# Mutating an antibody against a Streptomyces Lrp/AsnC family transcriptional regulator

Target (residues unprefixed): MIRGYTAVIEDSRAGMLQAFIEIRLLGATDSDEIEGIAESIPEIEESHSIAGTSDALLKLRVRDVKHLQQVINAVRRTGKVEGTKTFIIMNTWTRATARAGTP

Starting Fv (heavy chain H:, light chain L:, each numbered sequentially): VH: EVQLVESGGGLVQPGGSLRLSCVASGLTSNWYQMSWVRQAPGKGLEWVSAIVMETGTTYYSDSVKGRFTISRDSSMNTLYLQMDSLRVEDTAVYFCARGFVDILLGIPLLQFDFKYWGQGTLVTVSS VL: QSVVTQPPSVSAAPGQKVTISCSGGSFGDDNNEVSWYQQLPGTAPKLLIYDNDERASGIPDRFSGSKSGTSATLDITGLQTGDEADYYCGTWDNSLHTGVFGGGTKLTVL

Co-folded model of the target and the binder:
């Protein structure tokens, strides 16, 4: 299985912006709704339920800041989110597995 | 249920000062913006000022810059509007309203989607 | 210095359709989305439409909005006497960091 090579290809191919969106769910919204939000928005690549002041961290890929704003609006339109905070990813480092990265 | 309740309106002479309060209940975080919106008698709505509750970032319409100060007490979900150097044209019902905000790299991106409004408080500026 | 223009009044008979227009330079930026509010006499405004065309919770589908270029519209079909109110459009201008409402449109149901 070529896991490390696949990850490198995905990271290098788009020249696109990557971002995180932290979300705070409204009131009694179930944490299972986080996956539904992510599934409904194709730009979202990962969702992470987290413990802390926010309920989830969404990782996404977009063409530019205008497209990022459209995704933020799509998250808001779900009606399940009280507020969001968004971060643009400037760089990513990933530790290769020992099998993938023969020394 | 989210509720917003304004208070502090009244009669004041031109050049005077007044402080309005808005108490929010039913909210569990401060990830939103709060605005003051006013309506002079027989006139339309005018946006006055906004604050991002978490960051304290403030915005003012040109008509009130330098005279009004918006602030908040985030521990009590309370919004304030300090109005100084009042003019007759500031006579209005003042509403507080809650809208959405996204914080992008520390920069607030406000939305004009005021789902929750208070009942309003009347400010009358006359001699 | 944003200016948003609405007709001062519109009217139509019960059961008919009315369109309320709204225009302003701030609407030309796709990120400056339009909202619509209904205000019954002596009450606070009520959100009808946000994000140009999304109905707020509990708003019937006979209310609809749209935005194209520097113009936005609110359509109300199946007019009822209870729809008689003032209607406001508005936006947050992200470039100017200011909120702006239109001057309002009085809807009369005759």
């Amino acid at each position: 299985m070529i896991r490390g090579y696949t990850a490198v290809i995905e990271d290098s191919r788009a020249g696109m912006l990557q971002a995180f969106i932290e979300i705070r769910l409204l009131g009694a919204t179930d944490s299972d709704e986080i996956e539904g939000i992510a599934e409904s928005i194709p730009e979202i690549e990962e969702s992470h339920s987290i413990a802390g002041t926010s309920d989830a961290l969404l990782k996404l890929r977009v063409r530019d800041v205008k497209h990022l704003q459209q995704v933020i609006n799509a998250v808001r339109r779900t009606g399940k989110v009280e507020g969001t905070k968004t971060f643009i990813i400037m760089n990513t480092w990933t530790r290769a597995t020992a099998r993938a990265g023969t020394p | 249920e989210v509720q917003l309740v304004e208070s502090g309106g009244g009669l004041v002479q031109p050049g005077g000062s007044l402080r309005l309060s808005c108490v929010a209940s039913g909210l569990t975080s401060n990830w939103y913006q709060m605005s003051w919106v006013r309506q002079a008698p027989g006139k339309g709505l005018e946006w006055v000022s906004a604050i991002v509750m978490e960051t304290g970032t403030t915005y003012y319409s040109d008509s009130v810059k330098g005279r009004f100060t918006i602030s908040r007490d985030s521990s009590m979900n309370t919004l304030y509007l300090q109005m100084d150097s009042l003019r007759v044209e500031d006579t209005a019902v003042y509403f507080c309203a809650r809208g959405f905000v996204d914080i992008l790299l520390g920069i607030p991106l406000l939305q004009f989607d005021f789902k929750y409004w208070g009942q309003g408080t009347l400010v009358t500026v006359s001699s | 210095q944003s200016v948003v223009t609405q007709p001062p009044s519109v009217s139509a008979a019960p059961g008919q359709k009315v369109t309320i227009s709204c225009s302003g330079g701030s609407f030309g930026d796709d990120n400056n989305e339009v909202s619509w509010y209904q205000q019954l006499p002596g009450t606070a405004p009520k959100l009808l439409i946000y994000d140009n065309d999304e109905r707020a919770s509990g708003i019937p589908d006979r209310f609809s909005g749209s935005k194209s270029g520097t113009s936005a519209t609110l359509d109300i079909t199946g007019l009822q006497t209870g729809d008689e109110a003032d209607y406001y459009c508005g936006t947050w201008d992200n470039s100017l960091h200011t909120g702006v409402f239109g001057g309002g449109t009085k809807l009369t149901v005759l």

All structures and outcomes here are computed predictions, not assay results.

## Trial 1: phenylalanine in place of H:Thr28

Q: True or false: this mutation is predicted to cost the antibody some binding.

A: False; predicted binding is retained, and the starting design remains the current lead. In CDR-H1, threonine only grazes the target's Arg24 and Glu82. Phenylalanine rests against Gly27 and hydrogen-bonds to Arg24 and Glu82 through its backbone, but these additions apparently count for little.

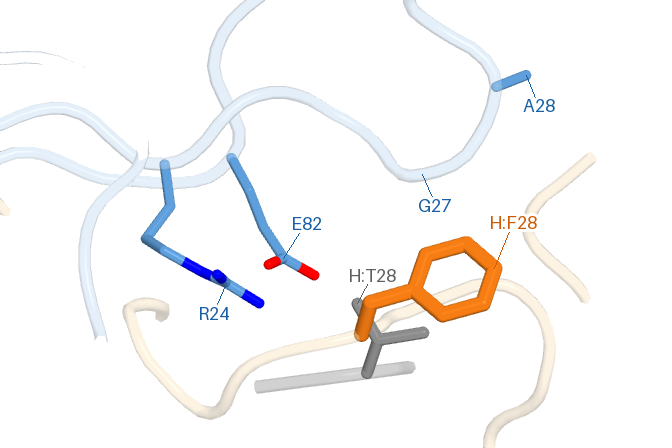
Phenylalanine (orange) in place of H:Thr28 (gray), with target Arg24, Gly27, Ala28 and Glu82 (blue). The close-ups each come from a single predicted structure, whose polar contacts are dashed; the text counts only contacts that most of the models share.

## Trial 2: glutamine in place of H:Leu105

Q: Rate this mutation as positive, negative or null for predicted affinity.

A: Positive, most likely, and it joins the current lead. In CDR-H3, leucine pairs backbones with Thr86 and lies against Phe87 and Ile88. Glutamine keeps all this, reaches Tyr5 and hydrogen-bonds to the Ile88 backbone. A polar tip, which leucine lacks, probably suits this target strand.

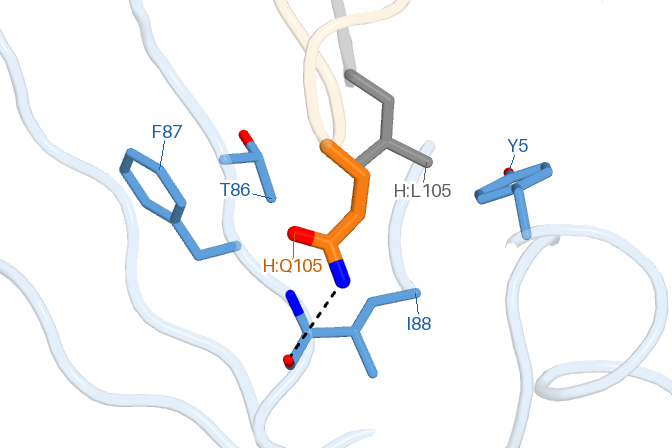
Glutamine in place of H:Leu105, with Tyr5, Thr86, Phe87 and Ile88.

## Trial 3: asparagine in place of H:Trp31, tyrosine in place of H:Gln105

Q: Would this variant be a stronger or weaker candidate for binding?

A: Much weaker, the prediction suggests; the current lead stays. Tryptophan in CDR-H1 covers Glu22, Ile23, Arg24, Ser54 and Gly83 through Lys85. Asparagine hydrogen-bonds to Gly83 but covers only Gly83 and Thr84. Tyrosine loses glutamine's hydrogen bonds to Thr86 and Ile88 and its contact with Phe87. Either mutation could be responsible.

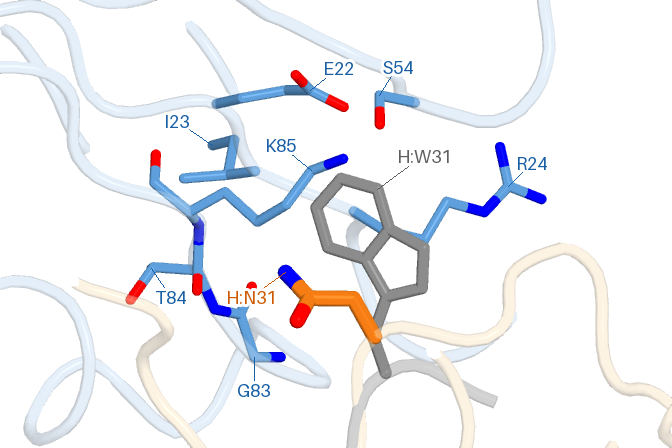
Asparagine in place of H:Trp31, with Glu22, Arg24, Ser54, Gly83 and Lys85.

## Trial 4: glycine in place of H:Asp102

Q: True or false: this mutation lowers modelled binding.

A: True; modelled binding falls sharply, and the mutation is dropped. This CDR-H3 aspartate sits against Ile72 and Thr84 and hydrogen-bonds to Thr84 and Thr86. The glycine variant cannot be placed reliably on the target, so its contacts are unknown. Losing a polar anchor and loosening the loop are both plausible causes.

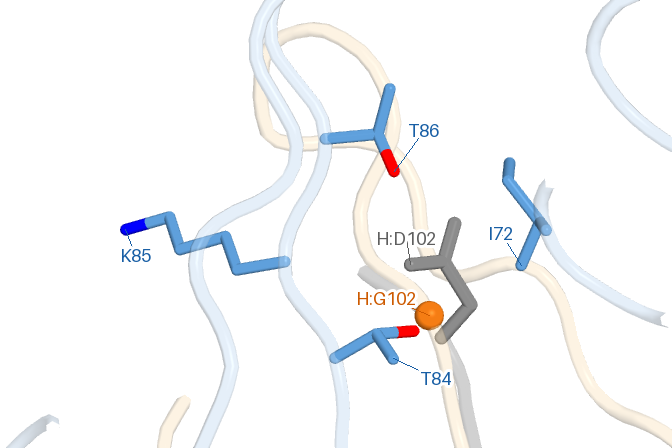
Glycine in place of H:Asp102, with Ile72, Thr84, Lys85 and Thr86.

## Trial 5: glutamate in place of H:Gln111

Q: Is this mutation positive, negative or null for computed affinity?

A: Positive, most likely, so the current lead takes it on. The CDR-H3 glutamine lies against Arg76, on a target helix, and hydrogen-bonds to it. Glutamate keeps the shape but forms a salt bridge. Matching the arginine's positive charge probably explains the gain.

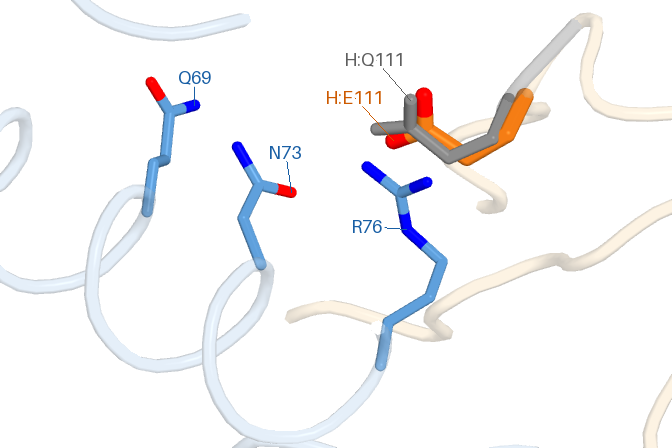
Glutamate in place of H:Gln111, with Gln69, Asn73 and Arg76.

## Trial 6: tryptophan in place of H:Ile103

Q: Would this variant be expected to bind more strongly or more weakly?

A: Far more weakly, it seems, and it is set aside. Both residues pair backbones with Thr84 and Thr86 and lean on Lys85, so their own contacts do not explain the drop. Neighbouring H:Asp102 stops nestling against Thr84, hinting that the bulky ring disturbs CDR-H3.

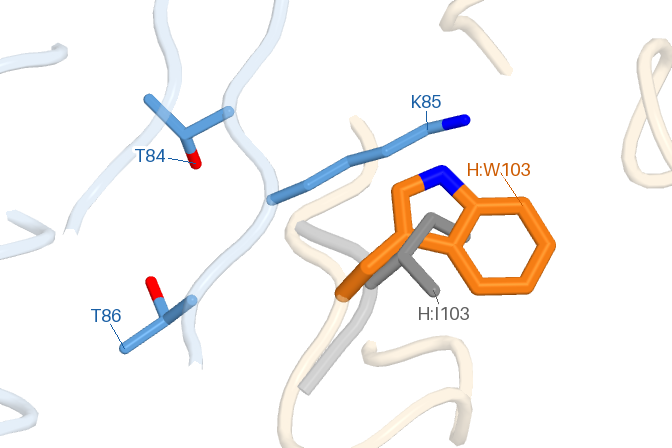
Tryptophan in place of H:Ile103, with Thr84, Lys85 and Thr86.

## Trial 7: isoleucine in place of H:Leu104

Q: True or false: the antibody is predicted to lose binding with this mutation.

A: True, and the predicted loss is large; leucine stays. Leucine touches Thr86, while isoleucine also reaches Ile72 and Ile88, so more contact need not mean a better design. Branching next to the backbone may suit this part of CDR-H3 poorly, though the contacts do not show it.

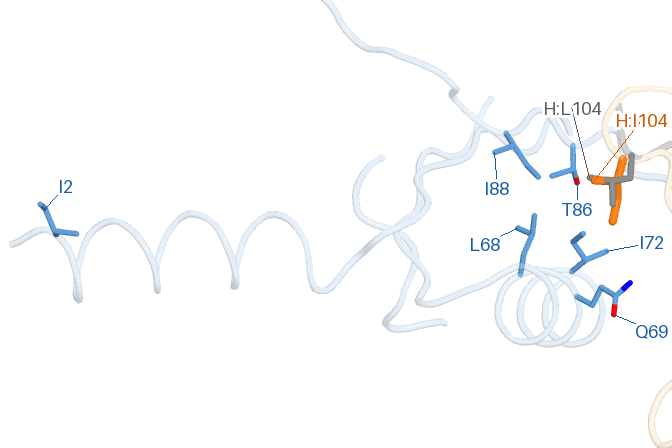
Isoleucine in place of H:Leu104, with Ile72, Thr86 and Ile88.

## Trial 8: aspartate in place of H:Glu54

Q: Rate this mutation's predicted effect on affinity: positive, negative or null?

A: Null, most likely, leaving the current lead unchanged. Either acid forms a salt bridge from CDR-H2 to Lys85. The flexible lysine can presumably accommodate the shorter side chain.

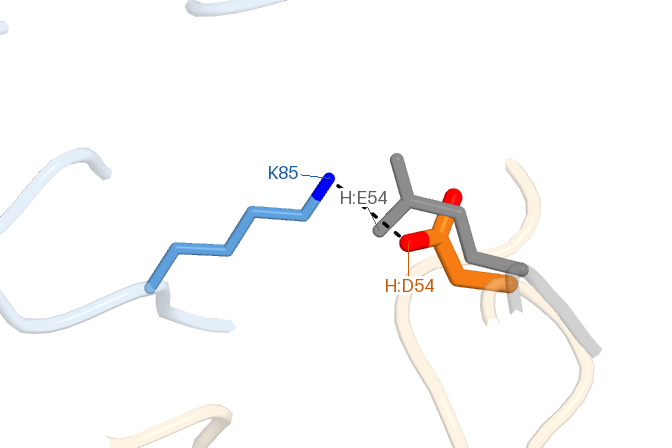
Aspartate in place of H:Glu54, with Lys85.

## Trial 9: asparagine in place of H:Val101

Q: Would this make a stronger or weaker binding candidate?

A: Weaker, by prediction, so valine is kept. Both residues merely brush Gly83 and Thr84. Elsewhere, contacts around Glu82 rearrange, with H:Leu27 and H:Tyr32 losing touch. The effect may be indirect, with hydrophobic valine supporting the shape of CDR-H3.

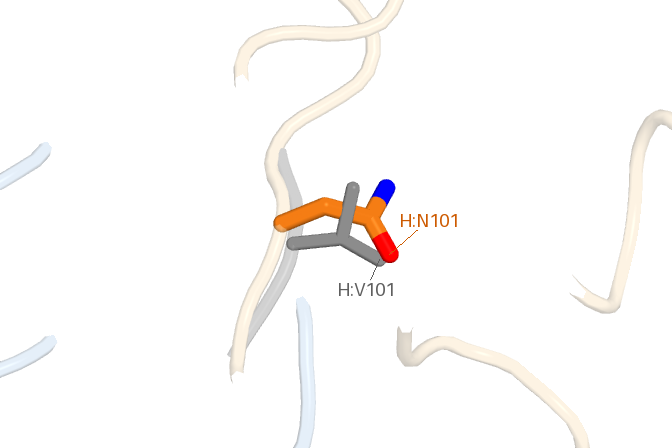
Asparagine in place of H:Val101, with no target residue near enough to draw.

## Trial 10: tryptophan in place of H:Phe100

Q: True or false: this mutation sacrifices some computed binding.

A: True; computed binding declines, and the current lead stands. Both rings lie against Arg76 and the stretch from Val81 to Thr84. With tryptophan, H:Leu27, H:Ser29 and H:Tyr32 lose contacts with Glu82, so the larger CDR-H3 ring may shift CDR-H1 in this design.

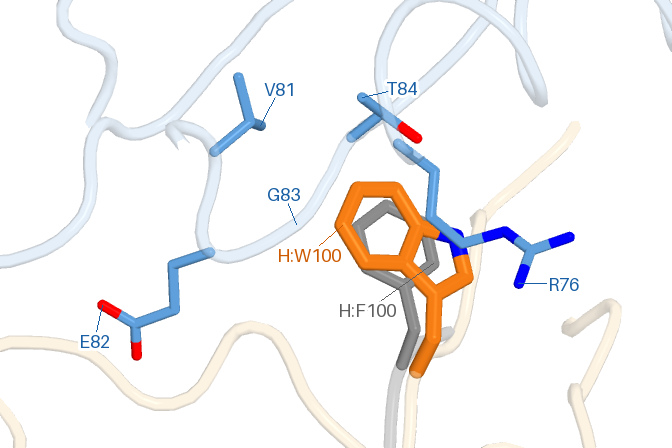
Tryptophan in place of H:Phe100, with Arg76 and Val81 through Thr84.

## Trial 11: isoleucine in place of H:Trp31, tryptophan in place of L:Glu54

Q: Rate this pair as positive, negative or null for modelled affinity.

A: Positive, most likely, and both enter the current lead. Isoleucine covers less than H:Trp31, but holds Gly83 through Lys85 and pairs backbones with Gly83. In CDR-L2, tryptophan trades glutamate's salt bridge with Arg77 for a hydrogen bond to its backbone, still lying against it. Aromatic rings often suit arginine, but neither mutation can be credited alone.

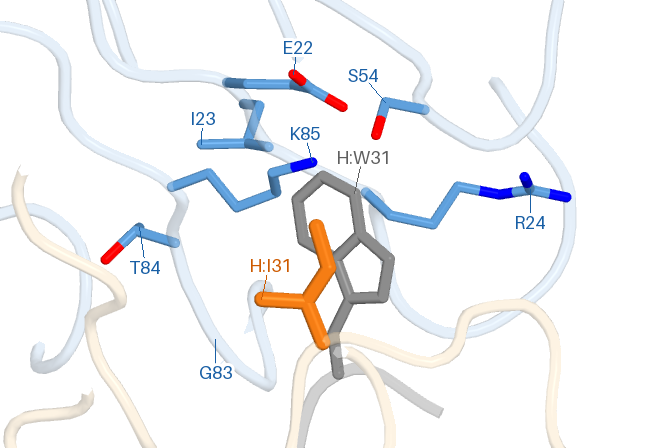
Isoleucine in place of H:Trp31, with Glu22, Arg24, Ser54, Gly83 and Lys85.

## Trial 12: arginine in place of H:Ile31, glutamate in place of L:Trp54

Q: Would this variant be a stronger or weaker candidate for binding?

A: Much weaker in the model, and both mutations are discarded. Arginine keeps isoleucine's contacts and adds a salt bridge with Glu22 and a hydrogen bond to Ser54, but brings positive charge close to Lys85. Glutamate regains the Arg77 salt bridge and loses the backbone bond. Repulsion from Lys85 may contribute, as may removing the tryptophan.

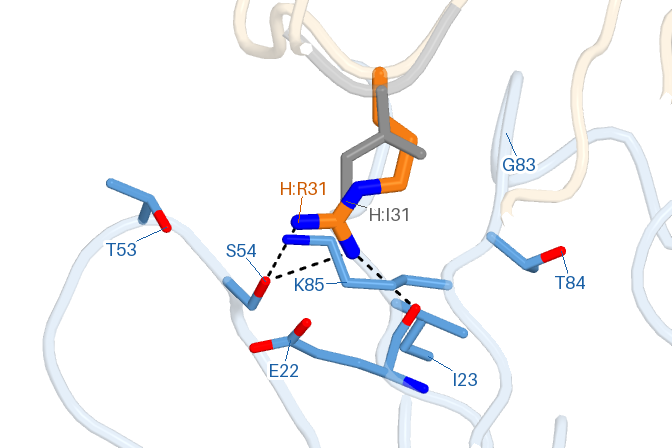
Arginine in place of H:Ile31, with Glu22, Ser54, Gly83 and Lys85.

## Trial 13: tyrosine in place of H:Ile31, glycine in place of H:Glu111

Q: True or false: this pair is expected to cost some binding.

A: True; expected binding drops, and neither is kept. Tyrosine preserves isoleucine's contacts and adds hydrogen bonds to Glu22 and Ser54. Glycine gives up the salt bridge and hardly reaches Arg76. Given trial 5, that loss is a likely contributor, although tyrosine's share is unknown.

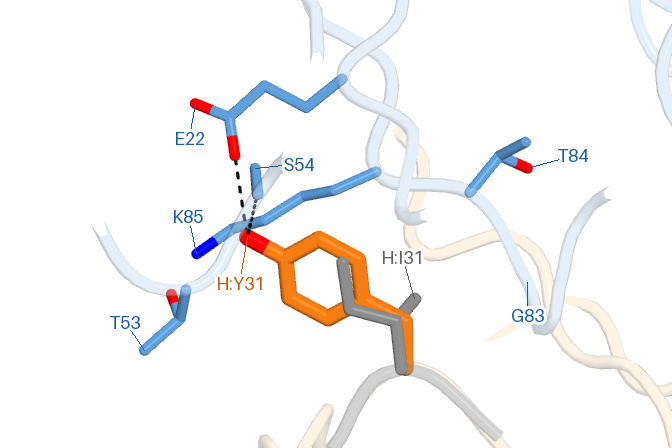
Tyrosine in place of H:Ile31, with Glu22, Ser54, Gly83 and Lys85.

## Trial 14: leucine in place of H:Arg98

Q: Is this mutation positive, negative or null for predicted affinity?

A: Null, most likely; the current lead keeps arginine. Here, at the base of CDR-H3, arginine rests against Glu82 without a salt bridge, and leucine does likewise. The charge appears dispensable.

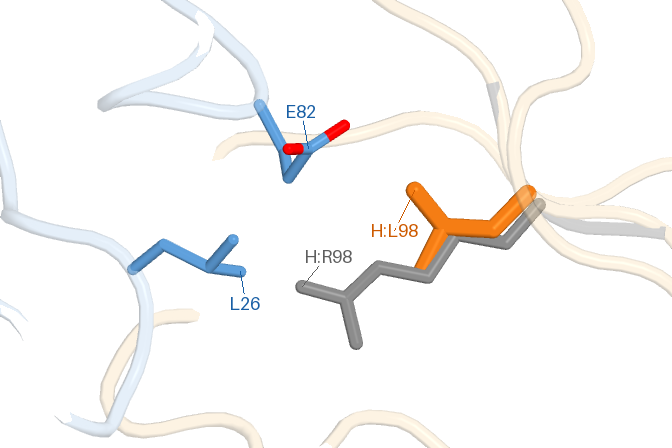
Leucine in place of H:Arg98, with Leu26 and Glu82.

## Trial 15: tryptophan in place of H:Phe100, valine in place of H:Ile107

Q: Would this variant be predicted to bind more strongly or more weakly?

A: Neither; it seems equivalent, and the current lead holds. Tryptophan keeps phenylalanine's contacts except Ile72, while the shorter valine in CDR-H3 loses isoleucine's contact with Met1. The contrast with trial 10 could reflect the valine or the mutations adopted since; the contacts do not settle it.

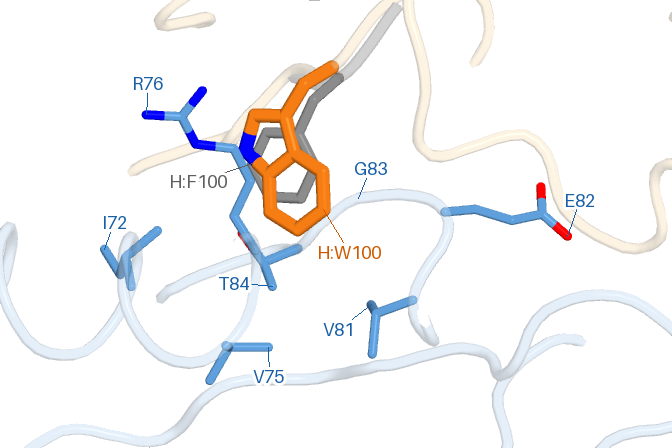
Tryptophan in place of H:Phe100, with Ile72, Arg76 and Val81 through Thr84.

## The final design and what the target wants

The best design comes from trial 11 and carries H:Ile31, H:Gln105, H:Glu111 and L:Trp54. It is predicted to bind far better than the start, with a confidently modelled interface.

Final sequence: VH: EVQLVESGGGLVQPGGSLRLSCVASGLTSNIYQMSWVRQAPGKGLEWVSAIVMETGTTYYSDSVKGRFTISRDSSMNTLYLQMDSLRVEDTAVYFCARGFVDILQGIPLLEFDFKYWGQGTLVTVSS VL: QSVVTQPPSVSAAPGQKVTISCSGGSFGDDNNEVSWYQQLPGTAPKLLIYDNDWRASGIPDRFSGSKSGTSATLDITGLQTGDEADYYCGTWDNSLHTGVFGGGTKLTVL

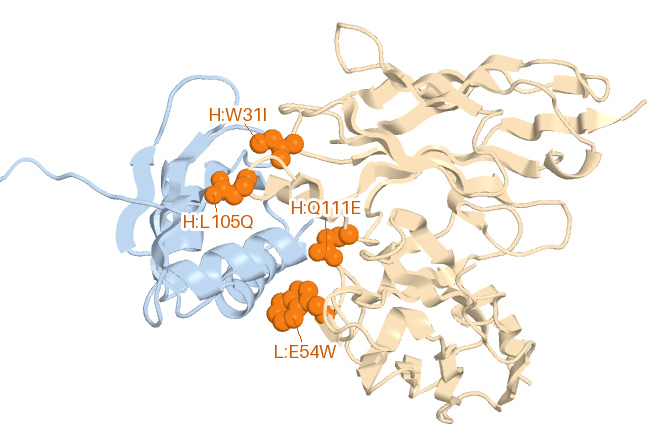
The final complex, with the target pale blue, the antibody pale orange and mutated side chains as orange spheres.

The predictions favor a CDR-H3 that pairs its backbone with the target's Thr84 to Thr86 strand. They favor aromatic H:Phe100, hydrophobic H:Val101, H:Ile103 and H:Leu104, H:Asp102 bonding to both threonines, and polar H:Gln105 reaching the Ile88 backbone.

They also favor acids facing the target's basic residues: H:Glu111, H:Asp113, L:Glu33 and L:Asp51 around Arg76, and either acid at H:54 for Lys85. H:Ile31 on Gly83 through Lys85 and L:Trp54 on Arg77 are favored as a pair, while H:28 and H:98 look tolerant.

The mutations to avoid, by prediction, are glycine at H:102, tryptophan at H:103, isoleucine at H:104 and asparagine at H:101. Positive charge near Lys85 and removal of the H:111 acid are also suspect, though each is tried only alongside another mutation.